# Fitting a nanobody to a rhodanese domain-containing protein

A surface that mixes hydrocarbon with charged and amide groups poses an awkward problem: a binder must cover the greasy parts while compensating any polar group it strips of water. The site considered here, on a rhodanese domain-containing protein from Bacteroidota, is such a surface. All structures and binding outcomes below are computed predictions, with no experimental measurement behind them.

Target sequence: MKFISPKELKALIDSKTDFILIDTREPEKYEACHISGAVSMPQLQLPSMLNKIDPKKKIIIYCIYGIKSEQVYIYLKDKLKIKDLSILEGGIYQYAMEIDQGMAV

Starting nanobody: DVQLVESGGGLVQAGGSLRLSCAASGFTFSSYAMYWGRQAPGKGREWVSGINRSGKYKAYAKSVKGRFTISRDNAKNTLYLQMNNLKPEDTALYYCARPSSDPVGPGYWGQGTQVTVSS

Predicted complex (target, then binder):
């Protein structure tokens, strides 16, 4: 199981690296605030959204605290042959605390 | 084969403390996030707390934040909930849970341990 830190994610965003950032939280939380460039794929809707995920891309998933993302990781690895999948360690909460303290998480 | 066995419940006066344990077997405990939930009489299930597989990240429901502490010992396959400053509204059946690997599937729950807080 592969993790990425908030600082590493910020570096990828700042360098405009080609990757997919997936917010697995409820749609209401995504609409309230999300990490720049994230796409909304709520955990409960993932089975119907698998065809929207390109498994050849670098993919980073996150939730609120990085707890539920561990189960999403196992699921996506089982259903898709994703080459490069990572969990944002500590979720959007840790990202807000370390990187963007203006976020309303 | 997944088994979760809670213990440590009992009767305690308001303001008191209890430590719950959950013994896990039938799966690789250290590979899964774990949860505590509770169900009060006549009410639905309530998520109480969660912890990631390493134990580094913890989350709490607003109603218990600052009073309850989740922890885990991966060497002993055991999940814990330290409950301090207990209130009568904390009275419930407490159960540990392992989330399903299927995001829409059912998780695994223990039988639960009863916590009763008297005023």
């Amino acid at each position: 199981m592969k993790f990425i830190s908030p600082k590493e994610l910020k570096a990828l965003i700042d360098s405009k690296t080609d990757f997919i950032l997936i917010d697995t939280r409820e749609p209401e939380k995504y609409e309230a605030c999300h990490i720049s460039g994230a796409v909304s794929m709520p955990q409960l809707q993932l089975p119907s959204m698998l065809n929207k995920i390109d498994p050849k891309k670098k993919i980073i998933i996150y939730c609120i605290y990085g707890i539920k993302s561990e189960q999403v990781y196992i699921y996506l690895k089982d259903k898709l042959k994703i080459k490069d999948l990572s969990i944002l360690e500590g979720g959007i909460y840790q990202y807000a605390m370390e990187i963007d303290q203006g976020m309303a998480v | 084969d997944v088994q979760l066995v809670e213990s440590g419940g009992g009767l305690v006066q308001a303001g008191g403390s209890l430590r719950l344990s959950c013994a896990a077997s039938g799966f690789t405990f250290s590979s899964y996030a774990m949860y505590w939930g509770r169900q009060a009489p006549g009410k639905g299930r309530e998520w109480v707390s969660g912890i990631n597989r390493s134990g580094k990240y913890k989350a709490y429901a607003k109603s218990v934040k600052g009073r309850f502490t989740i922890s885990r010992d991966n060497a002993k396959n055991t999940l814990y909930l330290q409950m301090n400053n207990l209130k009568p509204e904390d009275t419930a059946l407490y159960y540990c849970a392992r989330p399903s690997s299927d995001p829409v599937g059912p998780g695994y729950w223990g039988q639960g341990t009863q916590v009763t807080v008297s005023s």

Numbering runs sequentially along each chain and follows no antibody scheme. Each trial makes replacements in the working design, the best nanobody so far, and is compared with it.

## Trial 1: glycine 50 to arginine, proline 103 to leucine

Arg50 and Leu103 together are predicted to improve binding, and both enter the working design. In CDR2, Gly50 only grazes target Ile67, whereas the long arginine lies against Ile67 and Lys68, despite the lysine's like charge.

In CDR3, Pro103 rests on target Gln43, Pro47 and Tyr75. Leucine gives up Pro47 but adds Leu46, Gln71 and Val72, while binder Ser100 loses its backbone hydrogen bond to target Gln71. Broader hydrocarbon packing probably outweighs the costs, though neither replacement can be credited alone.

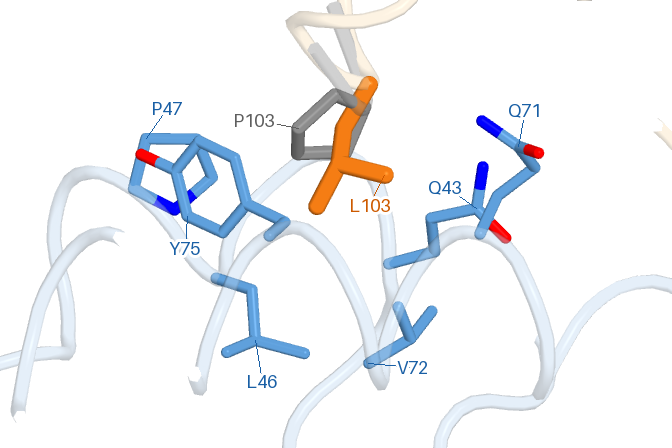
Proline 103 (gray) to leucine (orange), with target Gln43, Leu46, Pro47, Gln71, Val72 and Tyr75 in blue. The close-ups each come from a single predicted structure, whose polar contacts are dashed; the text goes by what most predictions agree on, which may be fewer bonds.

## Trial 2: tyrosine 57 to glutamine

Predicted affinity falls sharply with Gln57. The CDR2 tyrosine covers target Ile67, Glu89 and Gly90 and hydrogen-bonds to Glu89, while the variant has no reliable placement. Glutamine can also form hydrogen bonds, so that ability alone seems insufficient, and Tyr57 stays.

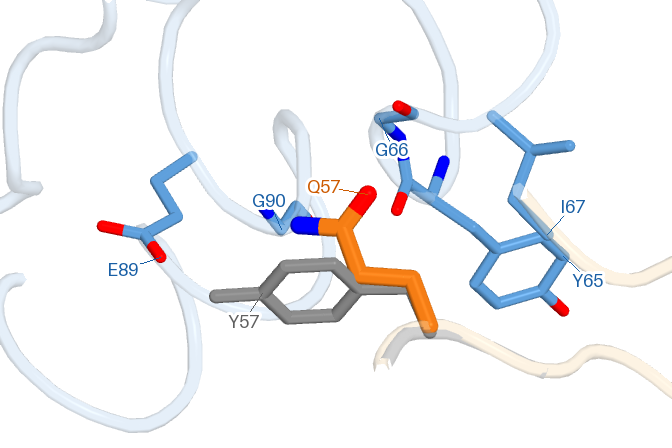
Tyrosine 57 to glutamine, laid onto the earlier pose beside target Ile67, Glu89 and Gly90.

## Trial 3: tyrosine 57 to glutamate, lysine 58 to phenylalanine

Glu57 with Phe58 is predicted to destabilize the complex severely and is dropped. Binder Lys58 only brushes target Ile67, so Tyr57 has more to lose. Glutamate might also repel target Glu89, but no dependable pose emerges to support that explanation.

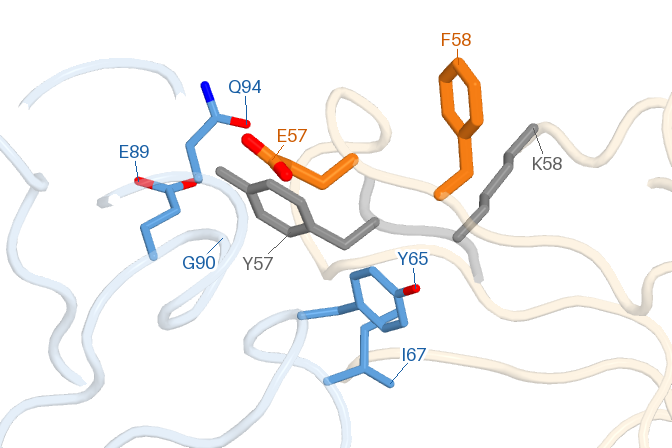
Tyrosine 57 to glutamate and lysine 58 to phenylalanine, near target Tyr65, Ile67 and Glu89.

## Trial 4: tyrosine 57 to phenylalanine, alanine 59 to tryptophan

The variant with Phe57 and Trp59 is far inferior by the score. Phenylalanine lacks the hydroxyl available for bonding to target Glu89, and tryptophan adds bulk where little Ala59 meets target Tyr65. Either could be responsible, since the bound arrangement is uncertain, and neither is kept.

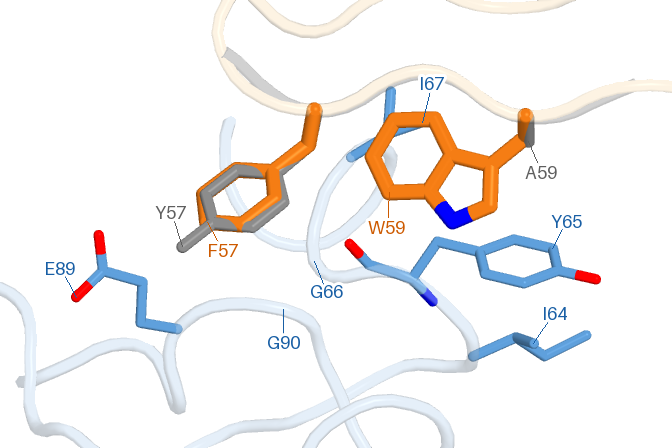
Tyrosine 57 to phenylalanine and alanine 59 to tryptophan, overlaid on the earlier pose near target Tyr65, Ile67 and Glu89.

## Trial 5: leucine 103 to histidine

His103 is predicted to impair binding greatly, so leucine remains. Leucine nestles among target Leu46, Val72 and Tyr75 and the neighboring glutamines, whereas the histidine variant cannot be placed with confidence. A flat, polar ring is plausibly a poor substitute for branched hydrocarbon here.

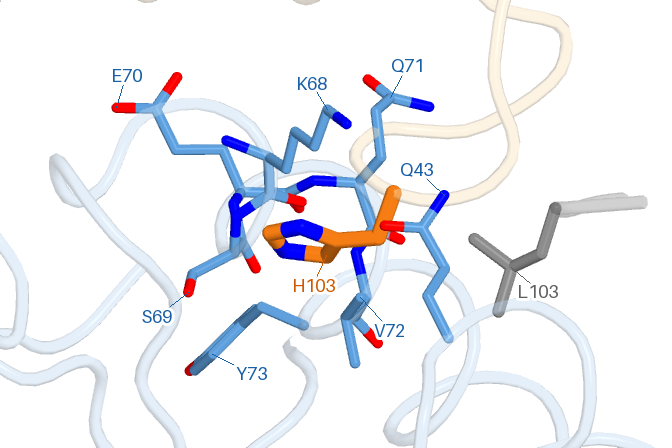
Leucine 103 to histidine, superimposed on the earlier pose with target Gln43, Gln71 and Val72.

## Trial 6: tyrosine 57 to methionine

With Met57, predicted affinity falls steeply, and the working design stands. No trustworthy pose remains. Methionine is hydrophobic, but its flexible chain presumably reproduces neither tyrosine's flat face over target Ile67 and Gly90 nor its hydrogen bond to Glu89.

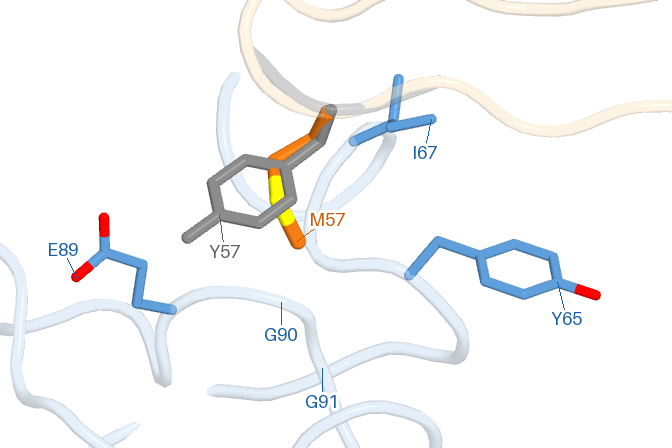
Tyrosine 57 to methionine, set on the earlier pose by target Ile67, Glu89 and Gly90.

## Trial 7: leucine 103 to lysine

Lys103 is predicted to destabilize the complex strongly and is discarded. The variant finds no convincing position on the target. Taking leucine's place would bring a charge against target Leu46 and Val72, which probably cannot repay the loss of its surrounding water.

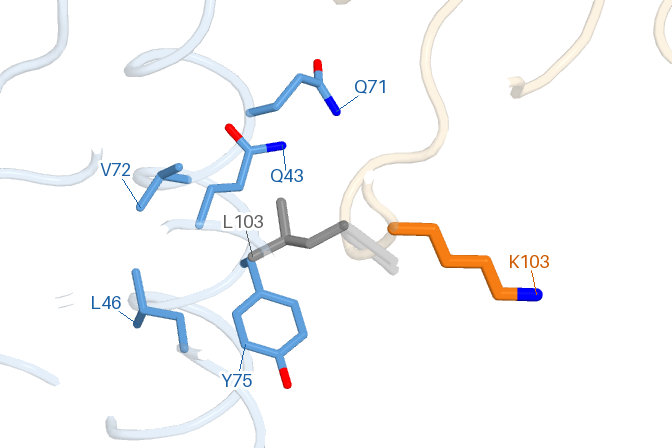
Leucine 103 to lysine, laid onto the earlier pose among target Leu46, Val72 and Tyr75.

## Trial 8: serine 31 to tryptophan, proline 99 to tyrosine

Trp31 and Tyr99 leave predicted affinity essentially unchanged and are not adopted. In CDR1, tryptophan skims target Gln71 and Ile74 just as serine does. In CDR3, tyrosine retains proline's contact with target Gln71 and adds Lys68, so extra contact need not bring a net gain.

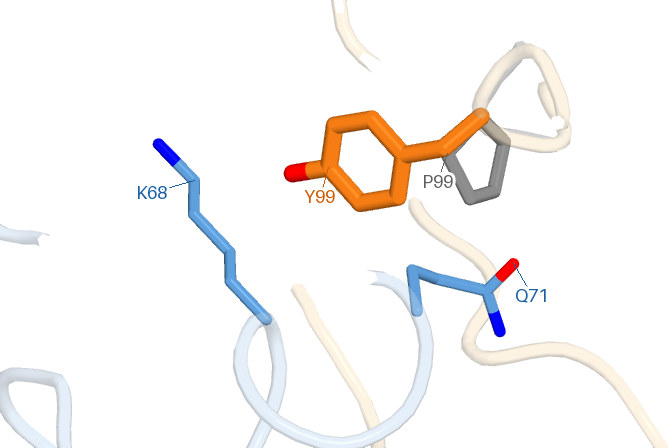
Proline 99 to tyrosine, beside target Lys68 and Gln71.

## Trial 9: tyrosine 32 to phenylalanine, aspartate 102 to phenylalanine

Phe32 with Phe102 is inferior by the score and is set aside. Binder Tyr32 leans on target Gln71, but Phe32 has no lasting contact. Binder Asp102 lightly touches target Pro47 and Tyr75, while Phe102 makes a backbone hydrogen bond to Gln71.

Binder Ser100 also regains its backbone bond to that glutamine, and Leu103 reaches target Pro47. Losing the tyrosine's packing may outweigh these gains, but the contacts do not settle it.

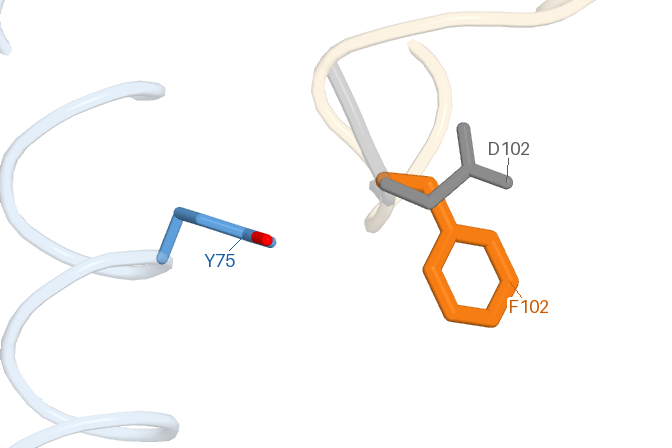
Aspartate 102 to phenylalanine, with target Tyr75.

## Trial 10: proline 99 to alanine, leucine 103 to aspartate

Ala99 and Asp103 are predicted to impair binding severely, and neither carries forward. Both original residues lie against target Gln71, and the variant's position is unresolved. A carboxylate in leucine's greasy surroundings is a likely cause, although losing proline's rigidity could contribute.

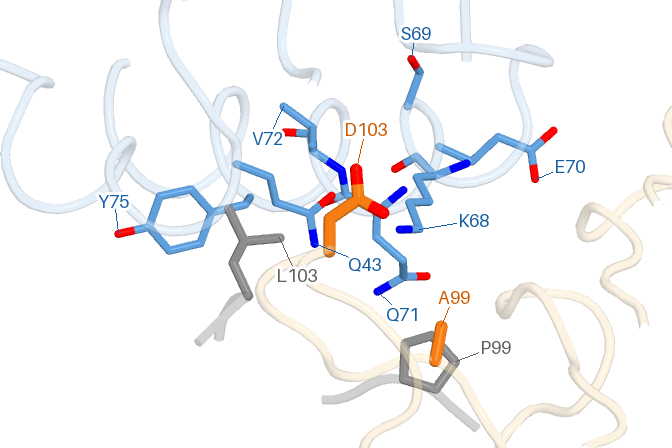
Leucine 103 to aspartate and proline 99 to alanine, overlaid on the earlier pose near target Gln71, Val72 and Tyr75.

## Trial 11: tyrosine 57 to alanine, serine 101 to glutamine

Predicted affinity falls with Ala57 and Gln101, so the working design is unchanged. Alanine retains only a glancing contact with target Ile67. Glutamine reaches target Ile74 and Asp78, where serine merely brushes Tyr75.

The nanobody shifts: its Tyr32 moves from target Gln71 to Met1, its Arg53 meets target Phe3, and its Ala33 gains a backbone hydrogen bond to target Glu70 as binder Asn52 lets go of that residue. These new contacts may explain why the loss is milder than in the earlier Tyr57 trials.

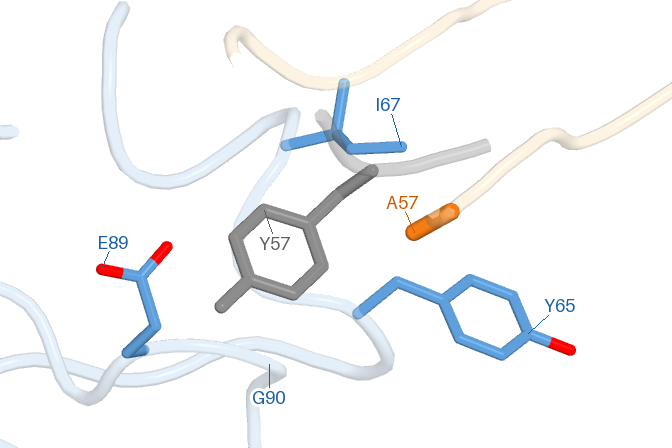
Tyrosine 57 to alanine, with target Tyr65, Ile67, Glu89 and Gly90.

## Trial 12: serine 54 to threonine, lysine 56 to arginine

Thr54 and Arg56 are predicted to stabilize the complex, and both join the working design. The local CDR2 contacts do not explain why. Neither serine nor threonine holds the target steadily, and Lys56's salt bridge to target Glu89 gives way to a faint arginine contact with Gln94.

The pose shifts, however. Binder Ala33 takes over from Asn52 at target Glu70, packing there and forming a backbone hydrogen bond, while binder Tyr32 leaves target Gln71 for Met1. The benefit may come from this reseating, which resembles trial 11 but retains Tyr57.

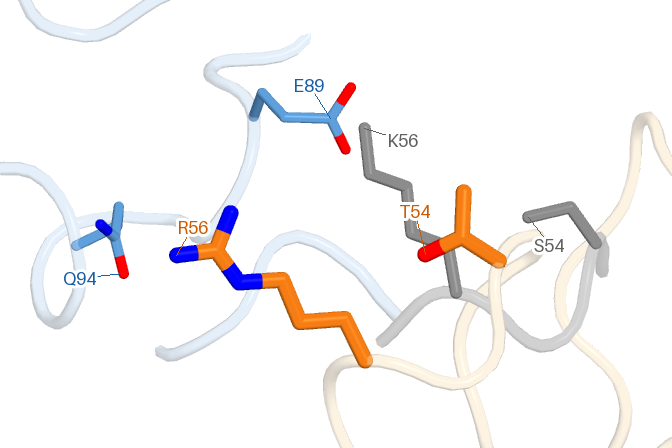
Lysine 56 to arginine and serine 54 to threonine, with target Glu89 and Gln94.

## Trial 13: alanine 33 to histidine, tyrosine 57 to phenylalanine

His33 with Phe57 is predicted to impair binding and is not kept. Histidine trades alanine's backbone bond to target Glu70 for packing against Ile67, Lys68 and Gln71. Tyr57 now covers target Tyr65, Gly90, Tyr93 and Gln94 and hydrogen-bonds to Gln94, whereas phenylalanine sits on Ile67, Glu89 and Gly90 without such a bond.

As the pose moves, binder Asn52 and Arg53 gain hydrogen bonds to target Glu70, but binder Tyr32 and Tyr35 lose target Met1 and Gln71, respectively. Either added bulk or the missing hydroxyl could upset the seating.

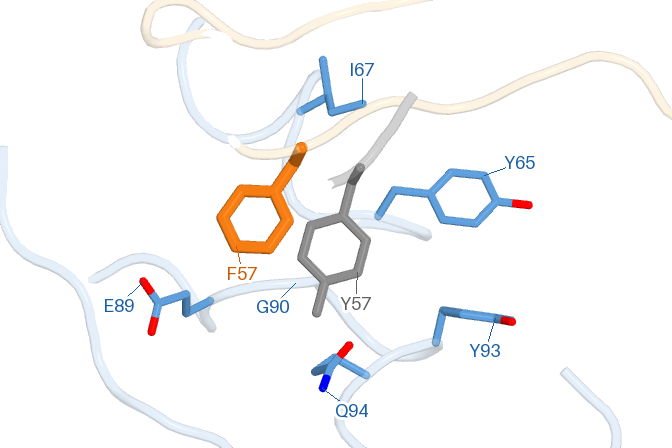
Tyrosine 57 to phenylalanine, among target Tyr65, Ile67, Glu89, Gly90, Tyr93 and Gln94.

## Trial 14: proline 99 to asparagine, serine 101 to isoleucine

Asn99 with Ile101 is far inferior by the score and is rejected. Proline presses against target Glu70 and Gln71, while asparagine hardly reaches Gln71. Serine contacts target Ile74, yet the greasier isoleucine finds no steady partner.

The backbone bond to target Gln71 passes from binder Asp102 to Ser100, and binder Tyr35 and Tyr57 lose some packing. This suggests a less favorable CDR3 shape.

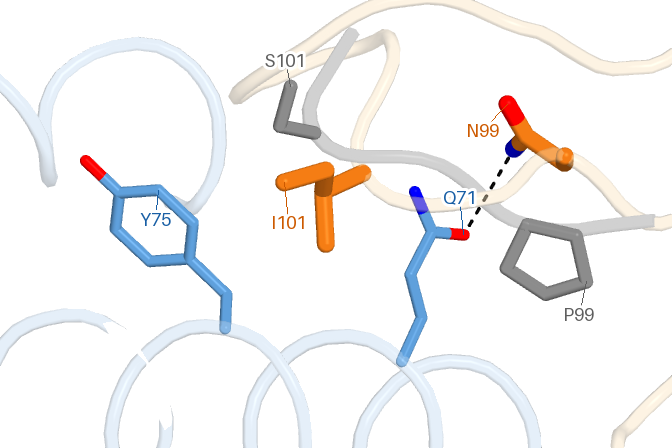
Proline 99 to asparagine and serine 101 to isoleucine, with the old binder laid onto the new pose near target Gln71 and Tyr75.

## Trial 15: glycine 105 to asparagine

Predicted affinity rises with Asn105, which enters the working design. Both residues only graze target Gln71, although binder Ala33 moves its packing from target Glu70 to Ile67. Replacing glycine might restrain CDR3, but the contacts offer no clear explanation.

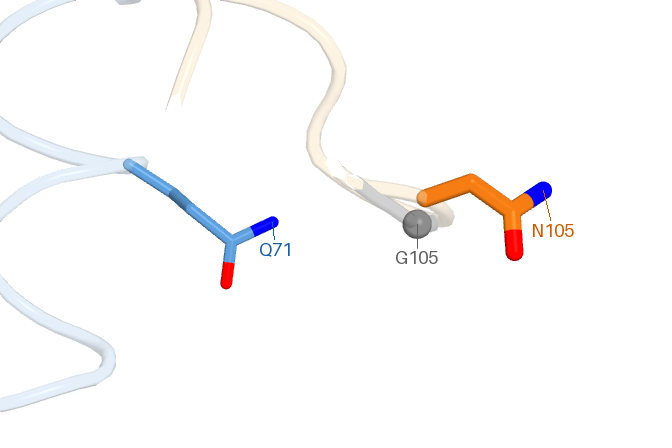
Glycine 105 to asparagine, near target Gln71.

## Trial 16: tyrosine 32 to phenylalanine, leucine 103 to tyrosine

Phe32 and Tyr103 are predicted to destabilize the complex greatly, so neither is retained. Phe32 preserves the contact with target Met1. Tyr103 still meets target Gln43, Pro47 and Tyr75, but exchanges Val72 for Gln71 and lacks leucine's backbone hydrogen bond to Gln43.

Binder Tyr35 also loses its packing and hydrogen bond with target Gln71. The ring at binder position 103 may fit poorly, though Phe32 could share responsibility.

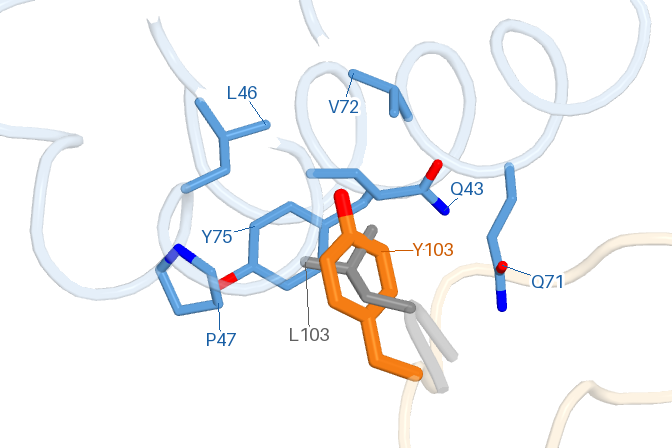
Leucine 103 to tyrosine, among target Gln43, Pro47, Gln71, Val72 and Tyr75.

## The resulting design

The best design overall comes from trial 15. It carries Arg50, Thr54, Arg56, Leu103 and Asn105, has a confidently modelled interface, and is far superior to the start by the score.

Final nanobody: DVQLVESGGGLVQAGGSLRLSCAASGFTFSSYAMYWGRQAPGKGREWVSRINRTGRYKAYAKSVKGRFTISRDNAKNTLYLQMNNLKPEDTALYYCARPSSDLVNPGYWGQGTQVTVSS

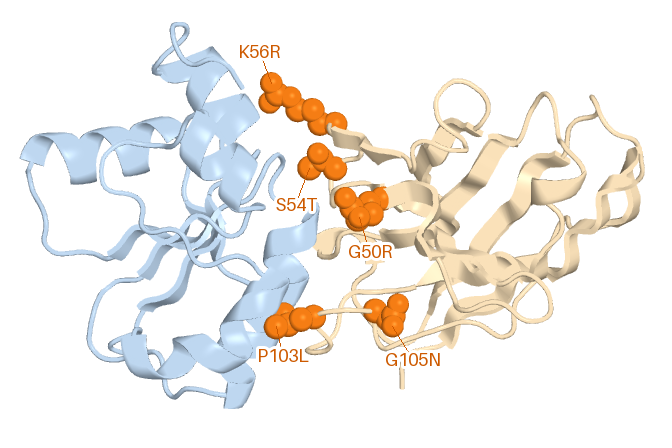
The whole final complex, with the target pale blue, the binder pale orange and side chains that differ from the start as orange spheres.

## What this target wants from a binder

The predictions favor tyrosine at binder position 57, spanning target Tyr65, Gly90 and Tyr93 and hydrogen-bonding to Gln94. At binder position 103 they favor leucine's branched hydrocarbon against target Gln43, Pro47, Val72 and Tyr75.

Between these, the target helix bearing Ile67, Glu70 and Gln71 receives packing from binder Arg50, Asn52, Pro99 and Ser101, and hydrogen bonds from Ala33, Tyr35 and Asp102. Binder Arg53 adds a salt bridge to target Glu89. Binder Asn105 and the Thr54 and Arg56 pair are favored too, apparently indirectly.

The predictions argue against histidine or a charged residue at binder position 103, and against giving up Tyr57. Paired replacements also suggest caution with rings at binder positions 33, 59 and 103, and with replacing Pro99 and Ser101 together.